# A minibinder against an Acidimicrobiia Hsp20 protein

The target was an Hsp20/alpha crystallin family protein from Acidimicrobiia.

Target sequence: MSTSNEDVTRATAATEAEMAPQPVPINVYEASEALVVVAPLPAVTAADVQVEVHAGPPATLRFWAHVRSSGNRQYLVHEWEYGGYERQFELPDGFGGAVEATLNNGQLVVRVLRGEPVDATVTPS

Starting binder: GPLTPTERVKLTYRRIYERFKKYQGKPDMNEKEFFEALSPFKKKKLKRFLKNVKKIIKKAEKVDQ

This is the structural model for those sequences.
Amino acid sequence: MSTSNEDVTRATAATEAEMAPQPVPINVYEASEALVVVAPLPAVTAADVQVEVHAGPPATLRFWAHVRSSGNRQYLVHEWEYGGYERQFELPDGFGGAVEATLNNGQLVVRVLRGEPVDATVTPS
Amino acid sequence: GPLTPTERVKLTYRRIYERFKKYQGKPDMNEKEFFEALSPFKKKKLKRFLKNVKKIIKKAEKVDQ
């Protein structure tokens, strides 16, 4: 019996995964006036990055980075694409009133201020 | 009813495209702009996917016909 539907389903699922943005790891901690989220975003500039608060509910922080061109290099090992990062994180209660971000040496630092969540979008400084 | 293989491929392409618009923060991007904005790496993978599924679908249509 043909498994054409299974073959197409498998191929579509695999392709969707390959085309998805690259997740990045985060470290998160509370400071007195802000939730601080730290993430590695190598090989992008501040202009490539957007940081968003979505008021929800639930309130979430999302950040993403534009894909950077890598040229036509022939890689012997190619495990990641430069840019094209994305991460989403549900905010704890009490945070989301404002958002600030910096990008230095490939490290994104996001400060999500206390307050009622509001929709906001910033580019890191 | 359940999706045909062709419908599933179209839906997958649509989902990739819509996700990409959100990911770029460009909700007004059209499909031509979408394809041009892909890295060479992702363009190659998407082209290969479309070619491969076309072959799978044609093979399945022969069996069903």
């Amino acid at each position: 019996m043909s498994t054409s539907n299974e073959d197409v389903t498998r191929a579509t699922a695999a392709t969707e995964a390959e085309m998805a943005p690259q997740p990045v790891p985060i470290n998160v901690y509370e400071a007195s006036e802000a939730l601080v989220v730290v993430a590695p975003l190598p090989a992008v500039t501040a202009a490539d990055v957007q940081v968003e608060v979505h008021a929800g509910p639930p309130a979430t922080l999302r950040f993403w980075a534009h894909v950077r061109s890598s040229g036509n290099r022939q890689y012997l090992v190619h495990e990641w694409e430069y840019g094209g990062y994305e991460r989403q994180f549900e905010l704890p209660d009490g945070f989301g009133g404002a958002v600030e971000a910096t990008l230095n040496n490939g490290q994104l630092v996001v400060r999500v201020l206390r307050g009622e969540p509001v929709d906001a979008t910033v580019t890191p400084s | 009813g359940p999706l045909t293989p062709t419908e599933r491929v179209k839906l997958t392409y649509r989902r990739i495209y819509e996700r990409f618009k959100k990911y770029q923060g460009k909700p007004d991007m059209n499909e031509k702009e979408f394809f041009e904005a892909l890295s060479p790496f992702k363009k190659k993978k998407l082209k290969r996917f479309l070619k491969n599924v076309k072959k799978i679908i044609k093979k399945a249509e022969k069996v069903d016909q």

All structures were computed, and each outcome came from comparing predicted interfaces, with nothing measured.

## The binder's loop and flanking helices

The first variant combined L38M and P40F in the binder and was predicted to be severely damaging, so the starting design remained the reference, the best design so far. Loop residue L38 had rested against target M19, while P40, at the start of helix 3, only grazed target G71. The variant could not be placed reliably on the target, leaving no new contacts to explain the loss.

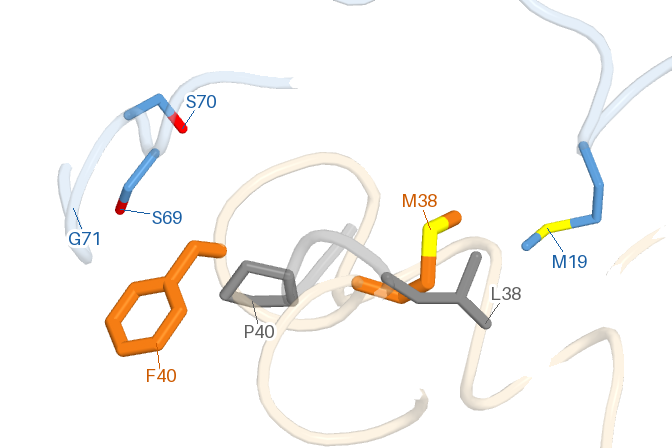
Binder replacements L38M and P40F near target M19, S69, S70 and G71, with old side chains gray, new ones orange and target residues blue. In every panel, a dashed line is a polar contact in that particular model; the text follows the consensus of the predictions, so the two can differ.

Pairing I16M with F49L was predicted to be damaging. Binder I16, on helix 1, had contacted target M19, and F49, on helix 3, had covered target A11, T12 and T15. Leucine may cover that helical surface less well than a broad ring, but no dependable binding mode emerged, and the methionine could also have been responsible.

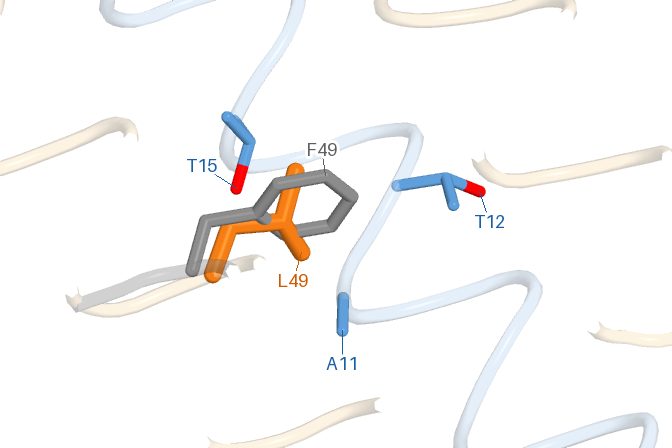
F49L beside target A11, T12 and T15, with the variant overlaid on the earlier design's pose.

Y23I, in binder helix 1, was predicted to be advantageous and became the reference. Tyrosine had lain against target P21, W64 and G84 and hydrogen-bonded to the G84 backbone. Isoleucine kept P21 and W64 but gave up G84. The hydrogen bond was apparently dispensable, and a compact aliphatic side chain may fit more comfortably against the proline and tryptophan rings.

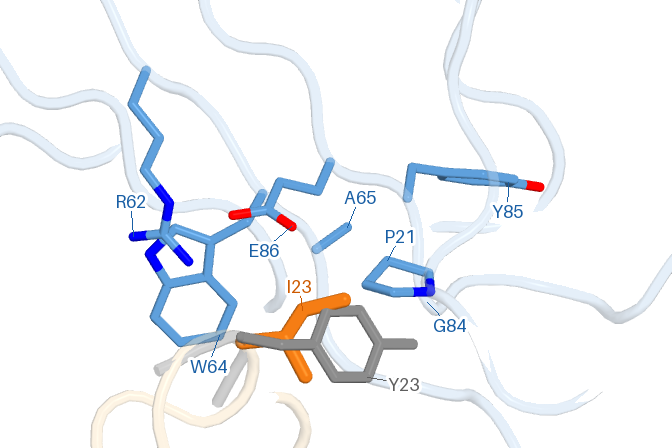
Y23I among target P21, R62, W64, G84 and E86.

## Around target P21 and the target helix

The prediction for R19D with L38I was strongly damaging. In the reference, R19 of binder helix 1 leaned on target P21, and binder L38 on target M19. Aspartate shortens the side chain and reverses its charge near the acidic target E16, while isoleucine moves a branch next to the loop backbone. Either might have hurt, but there was no trustworthy complex to inspect.

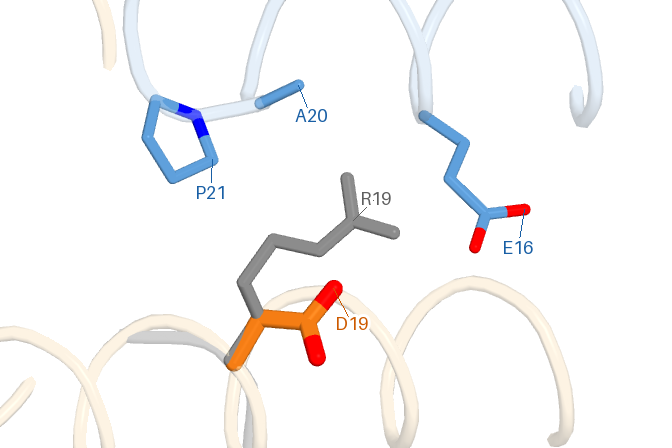
R19D near target E16, A20 and P21, with the variant superposed on the earlier design's pose.

T12S together with R19W was predicted to be very damaging. Binder T12, in helix 1, had sat against the target's own T12, and binder R19 against target P21. Serine removes a methyl group, and tryptophan puts a rigid, uncharged ring in place of a flexible cation. The binder's placement became uncertain, and the two effects could not be separated.

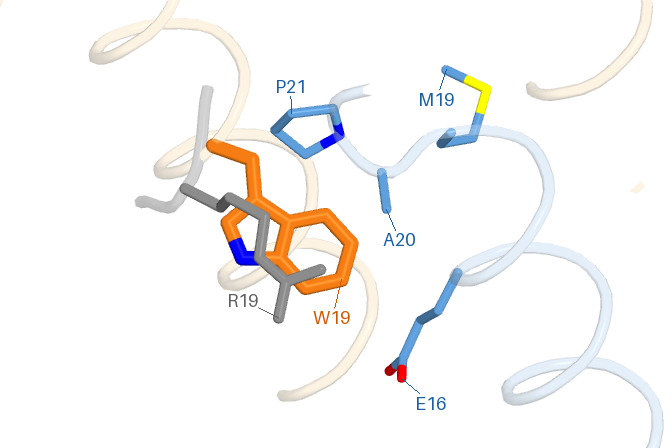
R19W with target E16, M19, A20 and P21.

A variant carrying R19L and G25Y came out as severely damaging in the prediction. Binder G25, in a loop, had only brushed target W64. Leucine could in principle preserve the arginine's packing on target P21, so the cost may have been the lost charge or the lost backbone freedom of glycine. No reliable arrangement was available to settle this.

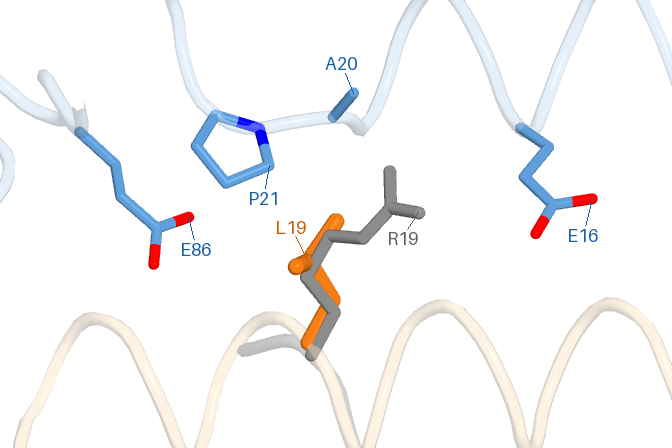
R19L near target E16, A20, P21 and E86, with the variant overlaid on the earlier design's pose.

Q24A plus F49Q was predicted to be heavily damaging, and the reference still carried only Y23I. Binder Q24 had been in marginal contact with target W64, H66 and V67, whereas binder F49 lay across target A11, T12 and T15. Exchanging that ring for a polar amide seemed the likelier cause, although this paired variant gave no credible complex to confirm it.

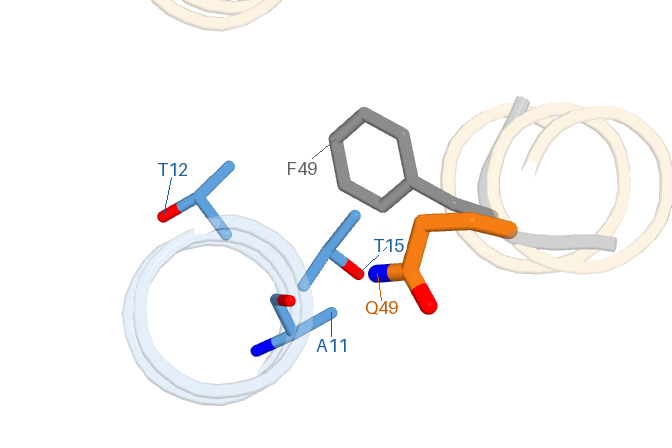
F49Q beside target A11, T12 and T15, with the variant superposed on the earlier design's pose.

## Around target W64, V67 and E81

S39P with F41S was predicted to be advantageous, and both replacements were carried forward. Binder S39 had hydrogen-bonded to target E81, and binder F41 had touched target H78. Afterwards the loop proline packed against target V67, and S41 in helix 3 supplied the bond to E81.

Binder F20 and Q24 also closed onto V67, with Q24 bonding to its backbone, although binder K42 lost its salt bridge to E81. Better burial of the valine, perhaps helped by a stiffer loop, plausibly outweighed that loss. Neither replacement could be credited alone.

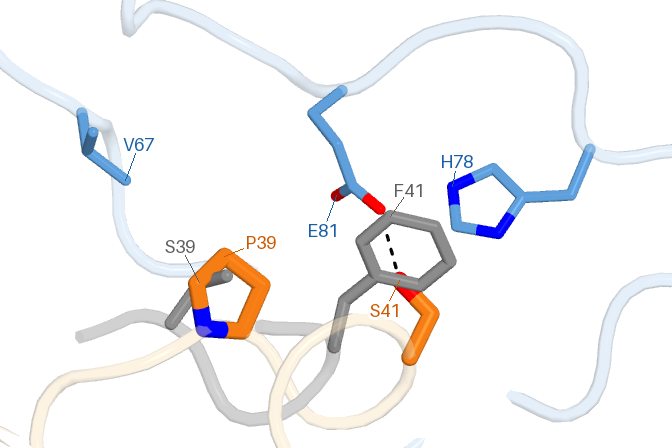
S39P and F41S with target V67, H78 and E81.

I23S combined with S41E was predicted to be tolerated, about level with the reference, and was not adopted. Binder I23 had by now been touching target P21, W64 and G84, of which serine kept only P21. Binder E41 lost the bond to target E81 and lay against target H78. New contacts elsewhere may have compensated, notably packing and a backbone hydrogen bond from binder K22 to target R62.

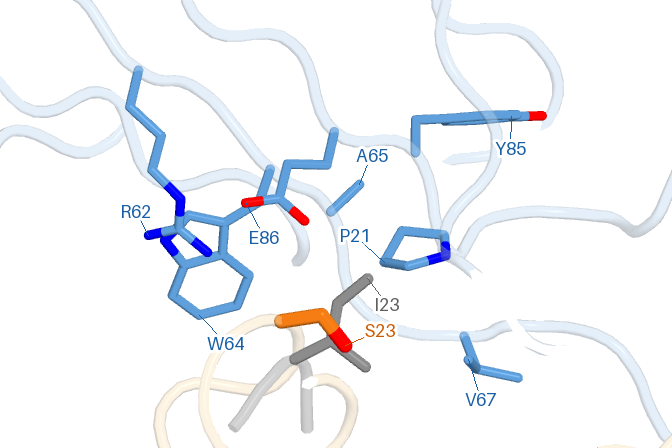
I23S among target P21, R62, W64, V67 and E86.

## Along the target helix and toward E86

R19V with F49N was predicted to be strongly damaging. Valine still met target P21, but asparagine kept only T15 of the target A11, T12 and T15 patch and formed a hydrogen bond to target E18. The binder shifted, losing the packing of its R15 on target E16 and its I56 on target S4. This suggested that the ring helped hold the helices in register, though the lost charge at binder position 19 may have contributed.

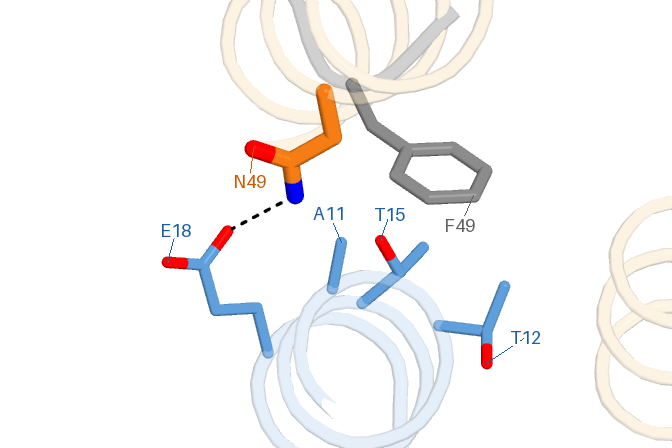
F49N beside target A11, T12, T15 and E18.

On its own, binder T12A was predicted to be damaging. Alanine retained the contact with target T12 and added one with target E16, so the contacts did not explain the result. Threonine's branched side chain may simply fill the space between the helices more snugly.

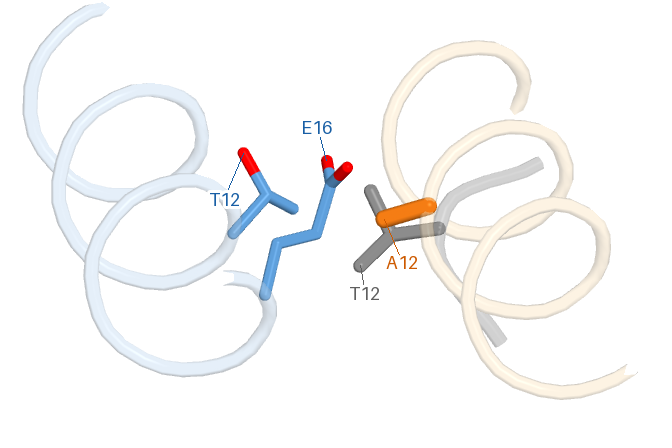
Binder T12A facing target T12 and E16.

For T12S with I23R, the predicted effect was very damaging. Serine kept target T12 and both touched and hydrogen-bonded to target E16. Arginine held target P21 but lost W64 and G84, while binder R19 and Q24 lost their packing on target P21 and V67, respectively. Serine at position 23 had shed the same W64 and G84 contacts in a tolerated pair, so the suspects were arginine's bulk and charge near target R62, or the smaller residue at binder position 12.

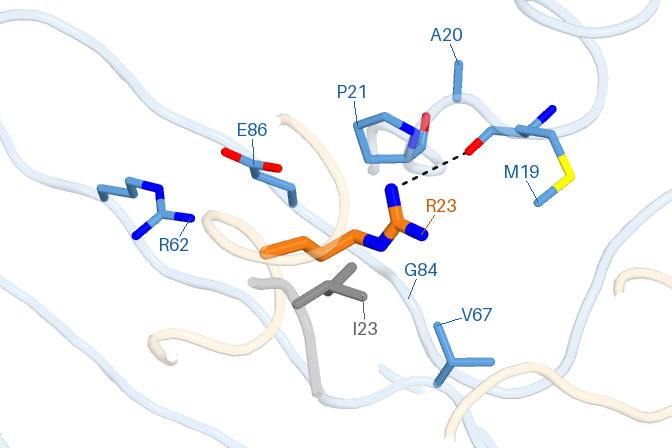
I23R among target P21, R62, V67, G84 and E86.

The I16T and I57V variant was predicted to be severely damaging. Threonine at binder position 16 still reached target E16 and M19, and valine in helix 3 lost a faint contact with target V8. Along helix 1, binder P5, R8 and R15 lost their packing on target V8, T9 and E16, respectively. A smaller, more polar residue against the methionine may have unsettled that helix, though I57V could not be excluded.

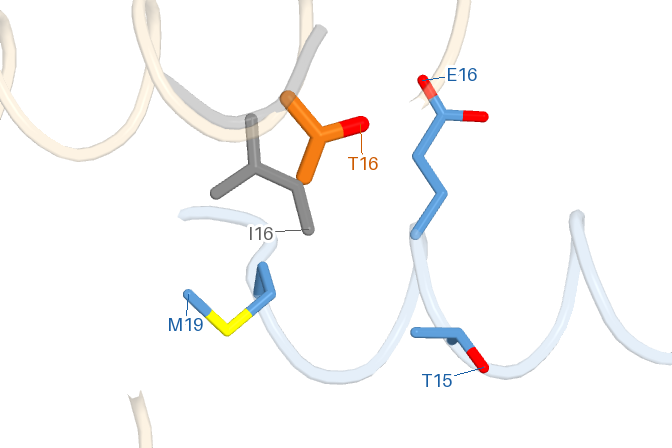
Binder I16T next to target T15, E16 and M19.

R19K with D64N was predicted to be advantageous, and this variant became the reference. Lysine preserved the packing on target P21 and added a salt bridge to target E86, despite lying near the positive target R62. Binder K22 came to rest on R62, and binder I23 traded target G84 for E86.

Binder position 64, in helix 3, had no persistent target contact before or after. The lysine was therefore the likelier source of the gain, offering methylenes to the proline and a charged tip to the glutamate, but it was never tested alone.

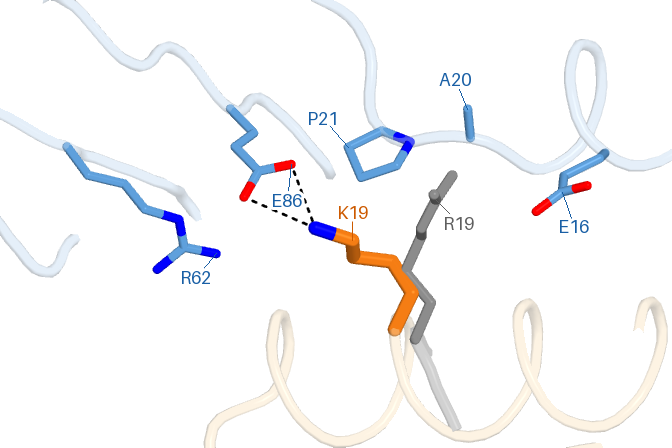
R19K with target E16, A20, P21, R62 and E86.

## Facing target V8, A11 and T12

V53S, in binder helix 3, was predicted to be damaging. Valine had only skimmed target A11, and serine made no lasting contact. Binder K22 and I56 lost their packing on target R62 and D7, while binder P39 and L46 gained target E81 and M19, respectively. Valine may have mattered more as nonpolar support for its own helix than as a direct contact.

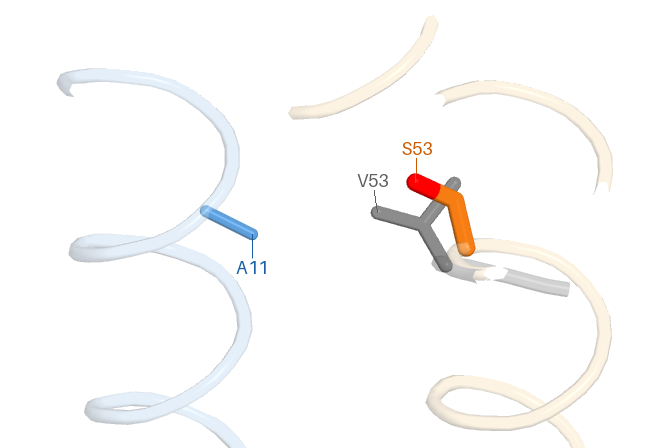
V53S opposite target A11.

Combining T12A with K44R was predicted to be heavily damaging. Binder T12 had rested on target T12, whereas K44 in helix 3 had no consistent partner on the target. The variant could not be positioned with any certainty. Since K44R conserved the charge, suspicion fell mainly on the alanine.

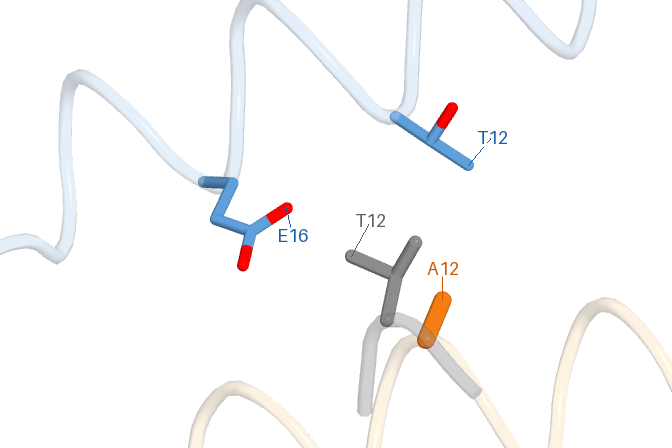
Binder T12A from the paired variant, overlaid on the earlier design's pose near target T12 and E16.

T12A alone, now made on the reference containing K19 and N64, was predicted to be severely damaging. Where threonine had packed against target T12, there was again no dependable complex, so K44R was not needed for a large loss. The penalty exceeded that of the same replacement on the earlier reference, suggesting that its size depended on the surrounding sequence.

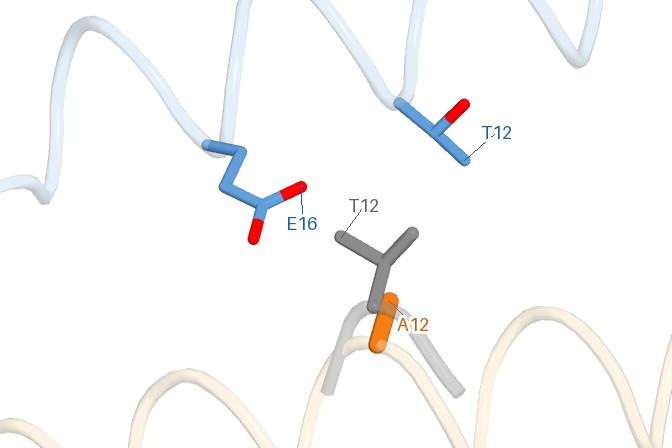
Binder T12A as a single replacement, superposed on the earlier design's pose near target T12 and E16.

The prediction for V53I with A60E, both in binder helix 3, was damaging. Isoleucine packed against target V8, where valine had lightly touched target A11, and glutamate lost alanine's glancing contact with target S4. Binder R15 and K22 lost their packing on target E16 and R62, although binder P39 and L46 again gained target E81 and M19. The extra bulk may have nudged the helices, but the new charge could also have mattered.

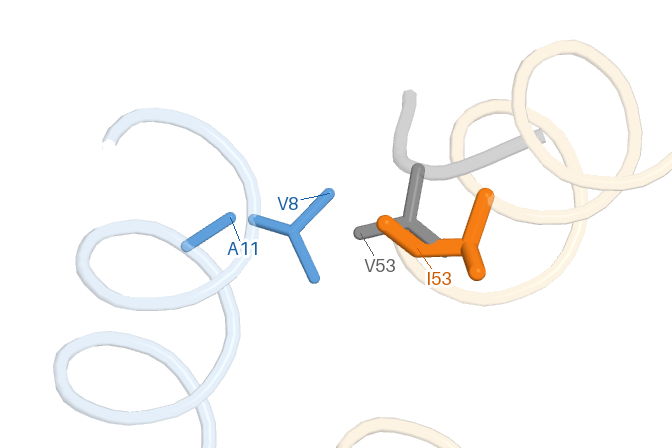
V53I beside target V8 and A11.

## What the target wants from a binder

The best design carried Y23I, S39P, F41S, R19K and D64N. It was predicted to be far better than the start, with a confidently modelled interface.

Final binder: GPLTPTERVKLTYRRIYEKFKKIQGKPDMNEKEFFEALPPSKKKKLKRFLKNVKKIIKKAEKVNQ

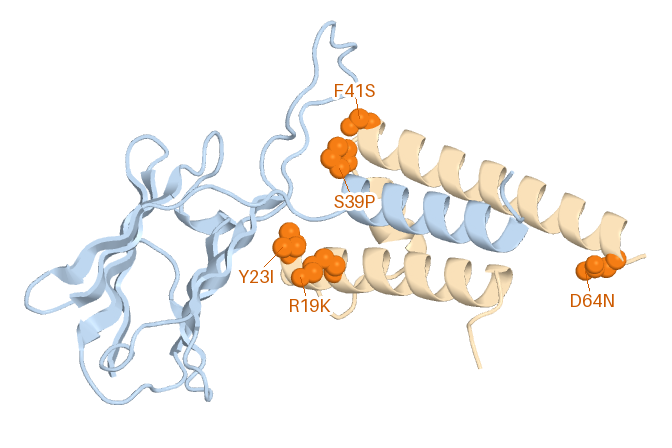
The whole final complex, with the target pale blue, the binder pale orange and side chains that differ from the start as orange spheres.

Along the target helix, the predictions favored keeping the original packing: binder T12 against target T12, I16 and L38 against target M19, and the aromatic F49 across target A11, T12 and T15. Among these, only the threonine was tested in isolation. Binder P5, R8, R15, K42, K45 and I56 also lined this helix but were never varied.

Beyond the helix, they favored a long, positive side chain at binder position 19, best as a lysine spanning target P21 and E86, and a compact hydrophobic residue at position 23 against target P21 and W64, although serine there was tolerated in one pair. They also favored binder P39 with S41, which gathered packing around target V67 while keeping a hydrogen bond to target E81.

The predictions argued against shrinking binder T12 or making V53 polar. On the weaker evidence of paired replacements, they also disfavored removing the positive charge at binder position 19, giving up the ring at 49, replacing I16 or L38, and putting arginine at 23.